Reshaping an antibody Fv against a 4Fe-4S ferredoxin-type domain

The surface this antibody covers is made of two cysteine-rich stretches of loop and helix. One carries a leucine among basic side chains, and the other presents two prolines and a phenylalanine. They belong to a 4Fe-4S ferredoxin-type domain-containing protein from unclassified Anaerolineae.

Target sequence: MVVLKGMSAMIQNSKTQIQAVPWVNVALCQACDKCLARSICRSKALVQLDREEPPFVDGSRCYGCDLCIPACPFGAIGLNQ

Starting Fv: VH: EVQLVESGGGLVQPGGSLRLSCAASEFTYYNPVMSWVRQAPGKGLEWVSVIFSLDYTNYADSVKGRFTISRDNSKNTLYLQMNSLRAEDTGVYYCARIETIDKYYWGQGTLVTVSS VL: DIQMTQSPSSLSASVGDRVTITCQASQDIYGLFNWYQQKPGKAPKLLIFDTDSLQTGVPSRFSASGSGTDFTFTISSLQPEDIATYYCHQFDGYVQTFGQGTRLEIK

A model of the two together, with the target as the first chain:
């Protein structure tokens, strides 16, 4: 279940057909110790190397289900990269 | 600490409608996962509905098409609109807030009774 | 949809006894698996999250383990205040499921 809504003219022409891998916006991420989005990722593609760092998405593990995107309360996970 | 207070429960006839509210004690700039969970008298817990940060929603099969979860962030309030109520919808309705896998907050519940 | 079968449905034990409750899922659990305590007239209280992690403020006599489809919850030495109903719970990021509950009483 994925809904991506572009509000900016700069975004609306860039992604029309591909299932992009989610990415973490480090400016919004709170580096939660017990991150909900990481915990529900079935392929364990959201990798946190240190407890105080934002996770990143390992594209080799991610199959594009996008469940992590709505699970982050801070809106830190998206498809705009 | 976030406190959650449900309201809007009561006695209603079958086929009727109710809207439950769940007010949070603190304004937040973020949108945590929130859920409704109900419990019929003398029975176990039953998940009803969930709303996510992007207003994605999901429902238990027993309530799909009859219940709608929503929230109004300006009022710091979660809602459950319940239509076409049935006797089996009778129970205590709890709201729950999930921020991280260990930060779950529950209200004390509001009683809904559906009977003639 | 995941179904969770919790055993036993009710249990009577003496203070100091070791109590074990099991929960079996109809398919492998990839999401979150939790244990809740509920006392009459109260909201559920999270005791154990993410399979085996003890919530802050929960006594060390509570523990849990499991993987795949089989999960176990244990009270090592039952206390009078542990009278409650206990629920297993899973959240796969899409739906939530509770076990039917185990009502625990003290003899």
């Amino acid at each position: 279940m994925v809904v991506l809504k572009g509000m900016s003219a700069m975004i609306q022409n860039s992604k029309t057909q591909i299932q992009a891998v989610p990415w973490v916006n480090v400016a919004l991420c709170q580096a939660c110790d017990k991150c909900l989005a990481r915990s529900i990722c079935r392929s364990k593609a959201l990798v946190q190397l240190d407890r105080e760092e934002p996770p990143f998405v390992d594209g080799s593990r991610c199959y594009g289900c996008d469940l992590c995107i709505p699970a982050c309360p801070f809106g830190a996970i998206g498809l705009n990269q | 600490e976030v406190q959650l207070v449900e309201s809007g429960g009561g006695l209603v006839q079958p086929g009727g409608s109710l809207r439950l509210s769940c007010a949070a004690s603190e304004f937040t700039y973020y949108n945590p996962v929130m859920s409704w969970v109900r419990q019929a008298p003398g029975k176990g817990l039953e998940w009803v509905s969930v709303i996510f940060s992007l207003d994605y929603t999901n429902y238990a099969d027993s309530v799909k098409g009859r219940f709608t979860i929503s929230r109004d962030n300006s009022k710091n309030t979660l809602y459950l609109q319940m239509n076409s109520l049935r006797a089996e919808d009778t129970g205590v309705y709890y709201c729950a807030r999930i921020e991280t896998i260990d930060k779950y907050y529950w209200g004390q519940g509001t009683l809904v009774t559906v009977s003639s | 949809d995941i179904q969770m079968t919790q055993s036993p449905s009710s249990l009577s034990a003496s203070v100091g006894d070791r109590v074990t409750i099991t929960c079996q899922a109809s398919q492998d659990i990839y999401g979150l698996f939790n244990w809740y305590q509920q006392k009459p007239g109260k909201a559920p209280k999270l005791l154990i999250f993410d399979t085996d992690s003890l919530q802050t403020g929960v006594p060390s006599r509570f523990s849990a383990s499991g993987s795949g489809t089989d999960f176990t919850f244990t009270i090592s030495s039952l206390q009078p205040e542990d009278i409650a109903t206990y629920y297993c719970h899973q959240f796969d990021g899409y739906v939530q499921t509770f076990g039917q509950g185990t009502r625990l009483e003290i003899k």

Nothing here is measured in a lab: the structures and the effect of each change are all computed. Numbering is sequential along each chain, with no antibody scheme applied.

At the start, heavy-chain F52, S53, L54 and Y56 in CDR-H2 gather around target P70, while CDR-H1 meets target P73 and F74. CDR-H3 covers target C32, K34 and L36, and the light chain reaches target K34, S39 and R42. Each mutant is built on the running best.

Relative to the starting design, heavy-chain F52M+S53Y+I101Q makes the predicted interaction stronger. M52 touches target A71 as well as P70. Y53 keeps the main-chain hydrogen bond to target P70 and trades serine's side-chain bonds for packing against P70 and G75, although heavy-chain L54 loses its contact. In CDR-H3, Q101 leaves target L36 for C35 and S39, hydrogen bonding to the C35 backbone. Either broader packing or the new polar contact could be responsible. All three changes carry forward into the running best.

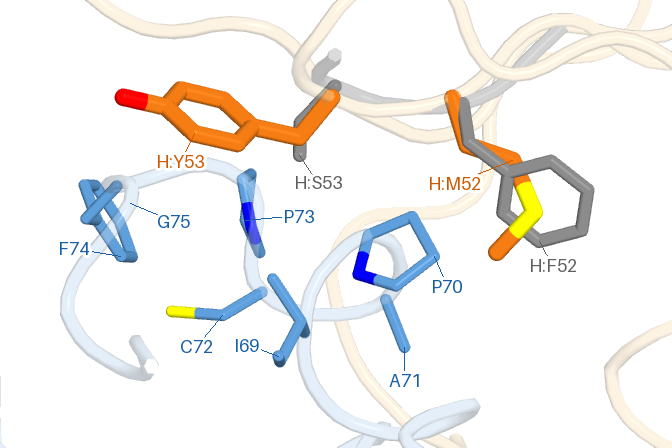
Heavy-chain S53Y+F52M beside target P70, A71 and G75, with old side chains gray, new ones orange and target residues blue. Throughout, dashed lines are the polar contacts of just the one model drawn; a bond that most other predictions lack is treated as absent in the text.

With heavy-chain V33I+I98S plus light-chain Y30F, predicted affinity is about the same. The larger I33 rests more fully on target L36 and A71, while the small S98 nearly lets go of L36. Light-chain F30 still lies against target R42, which gains a salt bridge from light-chain D92, and light-chain Y94 picks up target P70. Gains and losses may cancel, and the running best stays.

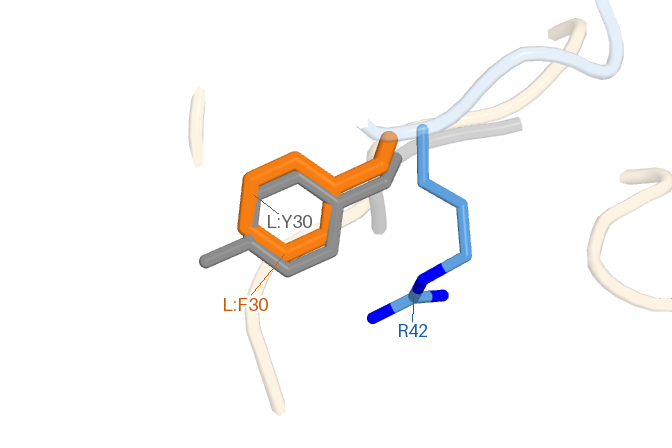
Light-chain Y30F next to target R42.

Under heavy-chain Y53W plus light-chain Y94S, modelled binding is far worse. The two tyrosines sit against target P70 and G75, and against target L67, respectively. The mutant cannot be placed reliably, so there are no new contacts to read. An indole may be too bulky beside P70, but this pair does not separate the two changes.

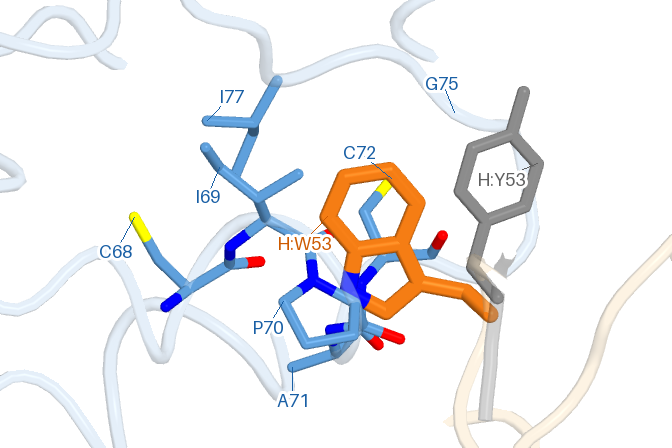
Heavy-chain Y53W laid onto the running best's pose, near target P70 and G75.

Heavy-chain M52Y alone means a predicted loss for complex formation. Tyrosine keeps target P70 but misses A71, as the original phenylalanine does. A flexible methionine probably follows this small nonpolar patch better than a rigid ring can.

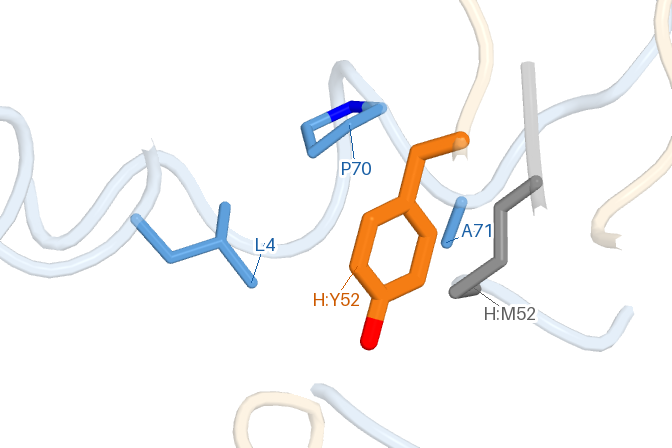
Heavy-chain M52Y with target L4, P70 and A71.

Compared with the running best, heavy-chain M52Y+Y53E plus light-chain F49W makes the computed interaction far weaker. No dependable bound arrangement emerges. M52Y is already unfavorable alone, and Y53E would put a charge where a ring covers target P70 and G75, near backbone carbonyls. Enlarging framework residue F49, which leans on target K34, could also contribute.

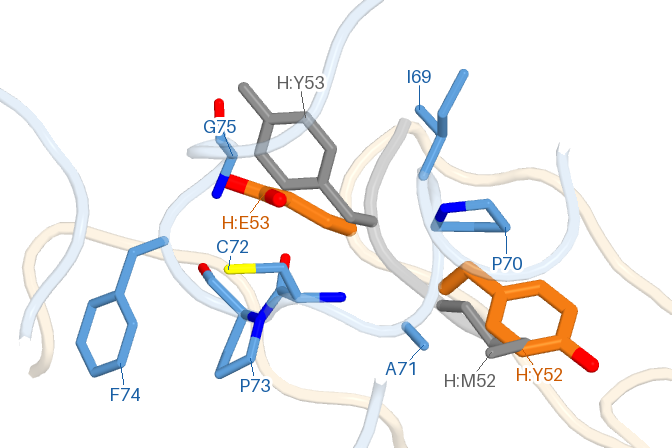
Heavy-chain Y53E+M52Y overlaid on the running best's pose, along target I69 to G75.

For heavy-chain V33I+M52Y+Y53S, expected affinity worsens. I33 contacts target A71, but Y52 again reaches only target P70. S53 bonds to the target C72 backbone and touches P73, giving up the tyrosine's packing and its main-chain bond to P70. Reaching A71 from another position apparently does not make up for these losses.

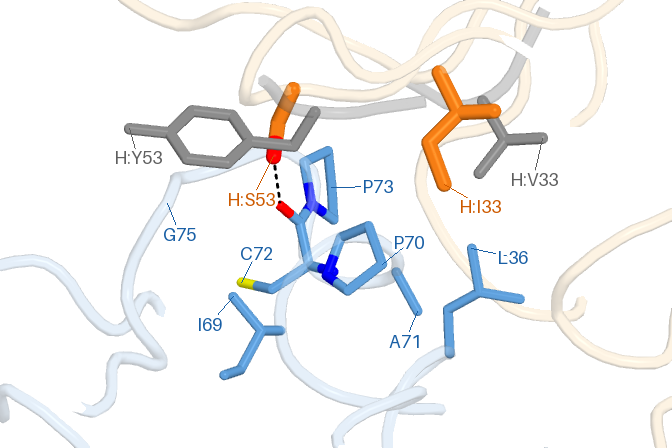
Heavy-chain Y53S+V33I among target L36, P70, A71, C72 and P73.

Under heavy-chain Y29S+M52Y, predicted binding is worse. Position 29 in CDR-H1 has no consistent target contact with either side chain. Y52 once more drops target A71, and the antibody shifts on the target. M52Y could account for the decline, leaving the effect of Y29S unknown.

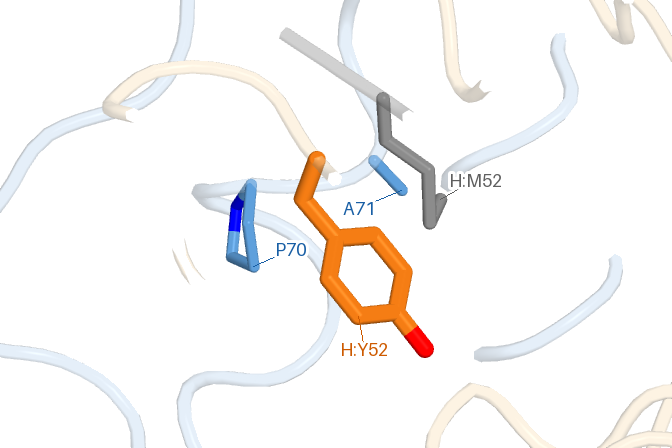
Heavy-chain M52Y beside target P70 and A71.

The consequence of light-chain L32V+F49G is a loss in modelled complex formation. V32 keeps target S39 and adds I40, but glycine removes the ring lying against target K34. Heavy-chain Q101 also leaves target C35 and hydrogen bonds to S39 instead. Lysine's long hydrocarbon stem makes a good partner for an aromatic face, so uncovering it is a plausible cost.

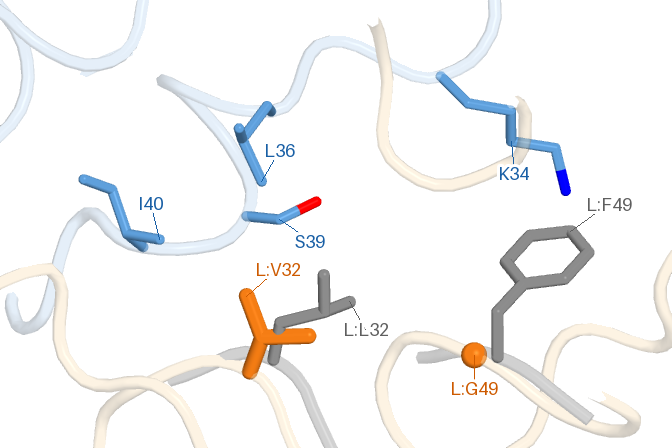
Light-chain L32V+F49G with target K34, L36, S39 and I40.

Relative to the running best, heavy-chain D102Q makes the predicted interaction stronger. The aspartate in CDR-H3 only rests against target K34, forming no salt bridge despite the opposite charges. Glutamine keeps that contact, reaches target L36, and hydrogen bonds to target S39 and the K34 backbone. Its extra length and its amide, which can donate to a carbonyl as a carboxylate cannot, probably explain the gain. The neighbors adjust too: heavy-chain T100 moves from target C32 to F74, and heavy-chain Q101 exchanges target K34 for C32 and the D33 backbone. This mutant becomes the running best.

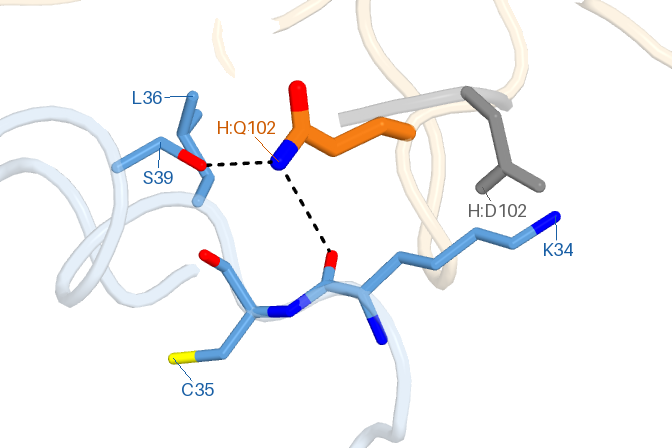
Heavy-chain D102Q alongside target K34, C35, L36 and S39.

With heavy-chain T100I plus light-chain L32N+F91N, computed affinity falls. I100 touches target F74 just as threonine does, and light-chain position 32 only grazes the target either way. The clearest difference is in CDR-L3, where N91 scarcely reaches the target I40 that phenylalanine covers. That lost hydrophobic contact is the likeliest cause.

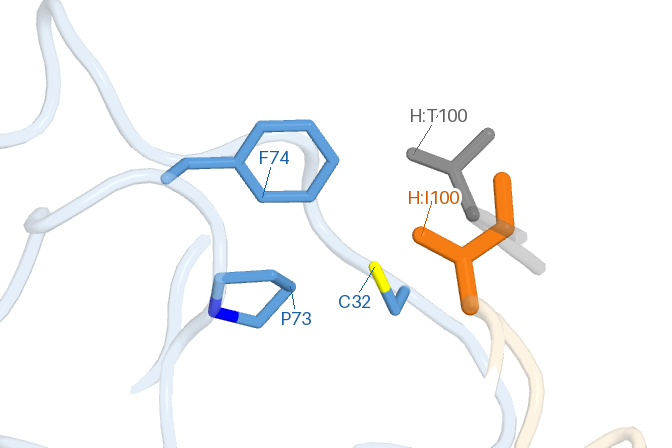
Heavy-chain T100I near target C32, P73 and F74.

Under heavy-chain P32R+Y56F plus light-chain Y30W, binding is predicted to be far worse. The changes replace a rigid proline near target P73 with a long cation, remove a hydroxyl from the ring on target P70, and enlarge the ring against target R42. Losing proline might reshape CDR-H1, but without a trustworthy model of the complex, contacts cannot identify the cause.

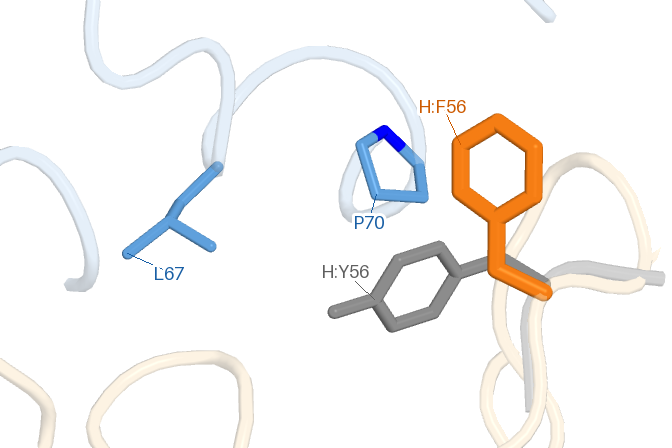
Heavy-chain Y56F superimposed on the running best's pose, by target L67 and P70.

Heavy-chain Y56R by itself brings a large predicted loss in complex formation. Tyrosine lies against target P70, whereas the arginine mutant finds no convincing placement. Aromatic rings pair well with proline, and a flexible, charged side chain is presumably a poor substitute.

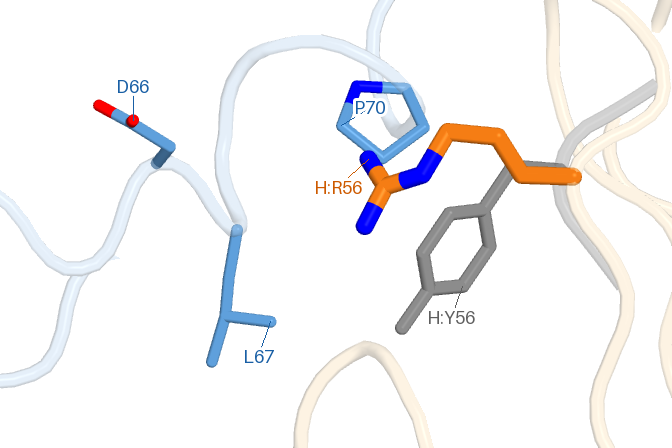
Heavy-chain Y56R laid onto the running best's pose, with target D66, L67 and P70.

Against the running best, light-chain F91H makes the modelled interaction weaker. Histidine holds no lasting contact with target I40, and heavy-chain Q101 loses target C32. This agrees with the earlier asparagine at this position, suggesting that I40 needs a large nonpolar partner.

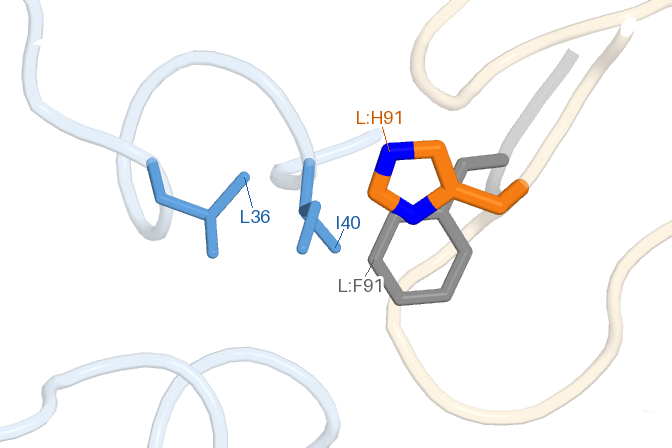
Light-chain F91H near target L36 and I40.

For heavy-chain Y30L+Q102W plus light-chain F49Y, expected affinity drops sharply. Heavy-chain L30 loses target P73 and F74, and neighboring N31 loses its main-chain bond to P73. W102 retains the bond to the target K34 backbone but not the one to S39. Light-chain Y49 comes off target K34, although light-chain D50 gains a salt bridge there. Heavy-chain V33 also releases target L36, so the loosening of CDR-H1 may be much of the problem.

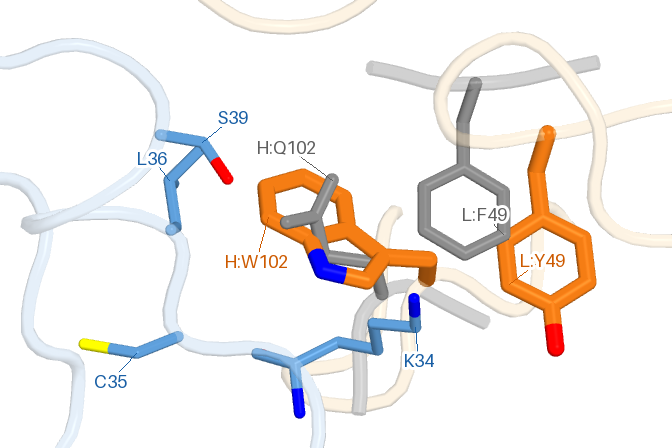
Heavy-chain Q102W plus light-chain F49Y around target K34, C35, L36 and S39.

Under heavy-chain Y29V+V33T+Y53L, computed binding is far worse. Position 29 stays out of contact, the more polar T33 only brushes target L36, and L53 keeps target P70 but misses G75. Heavy-chain Q101 loses its bond to target D33, and heavy-chain Q102 loses target L36 and S39. Poorer packing seems to unsettle CDR-H3, though no single change can be blamed.

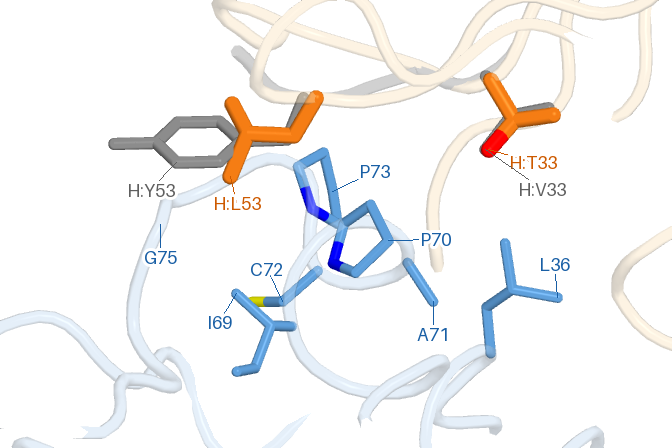
Heavy-chain Y53L+V33T with target L36, P70 and G75.

Heavy-chain N31A plus light-chain Y94S gives a predicted gain in complex formation. A31 keeps the main-chain bond to target P73, which needs no particular side chain, and position 94 only skims target L67 before and after. These contacts do not explain the gain. The result does suggest that heavy-chain Y53W is the main trouble in the earlier mutant containing Y94S. Both changes are kept.

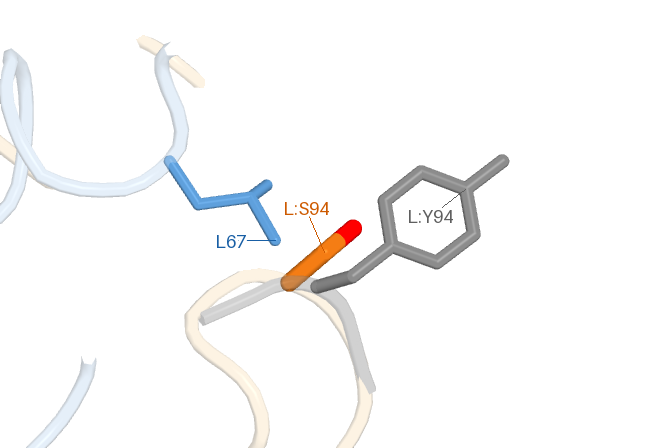
Light-chain Y94S beside target L67.

The overall best carries heavy-chain N31A+F52M+S53Y+I101Q+D102Q and light-chain Y94S. It is predicted to bind far better than the start, with moderate confidence in the modelled interface.

Final Fv: VH: EVQLVESGGGLVQPGGSLRLSCAASEFTYYAPVMSWVRQAPGKGLEWVSVIMYLDYTNYADSVKGRFTISRDNSKNTLYLQMNSLRAEDTGVYYCARIETQQKYYWGQGTLVTVSS VL: DIQMTQSPSSLSASVGDRVTITCQASQDIYGLFNWYQQKPGKAPKLLIFDTDSLQTGVPSRFSASGSGTDFTFTISSLQPEDIATYYCHQFDGSVQTFGQGTRLEIK

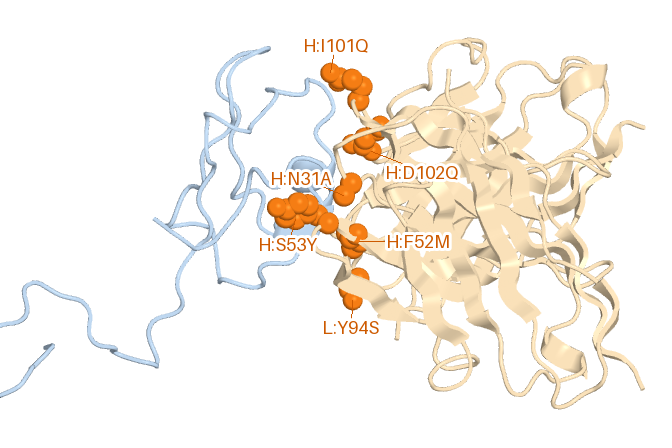
The whole final complex, with the target pale blue, the binder pale orange and side chains that differ from the start as orange spheres.

The predictions favor a binder that surrounds target P70 with tyrosines at heavy-chain 53 and 56 and a flexible methionine at heavy-chain 52 that also reaches A71. Along target C32 to S39, they favor long, neutral hydrogen bonders: glutamine at heavy-chain 102 and, less certainly, at 101. Target I40 is best served by a nonpolar ring at light-chain 91. Evidence from combined changes also supports keeping heavy-chain Y30 on target P73 and F74, a hydrophobic heavy-chain 33 by target L36, and light-chain F49 on target K34. Small side chains suffice at heavy-chain 31 and light-chain 94.

The predictions argue most directly against tyrosine at heavy-chain 52, arginine at heavy-chain 56 and polar replacements at light-chain 91. Every mutant that replaces heavy-chain Y53 also fares worse, though always alongside other changes.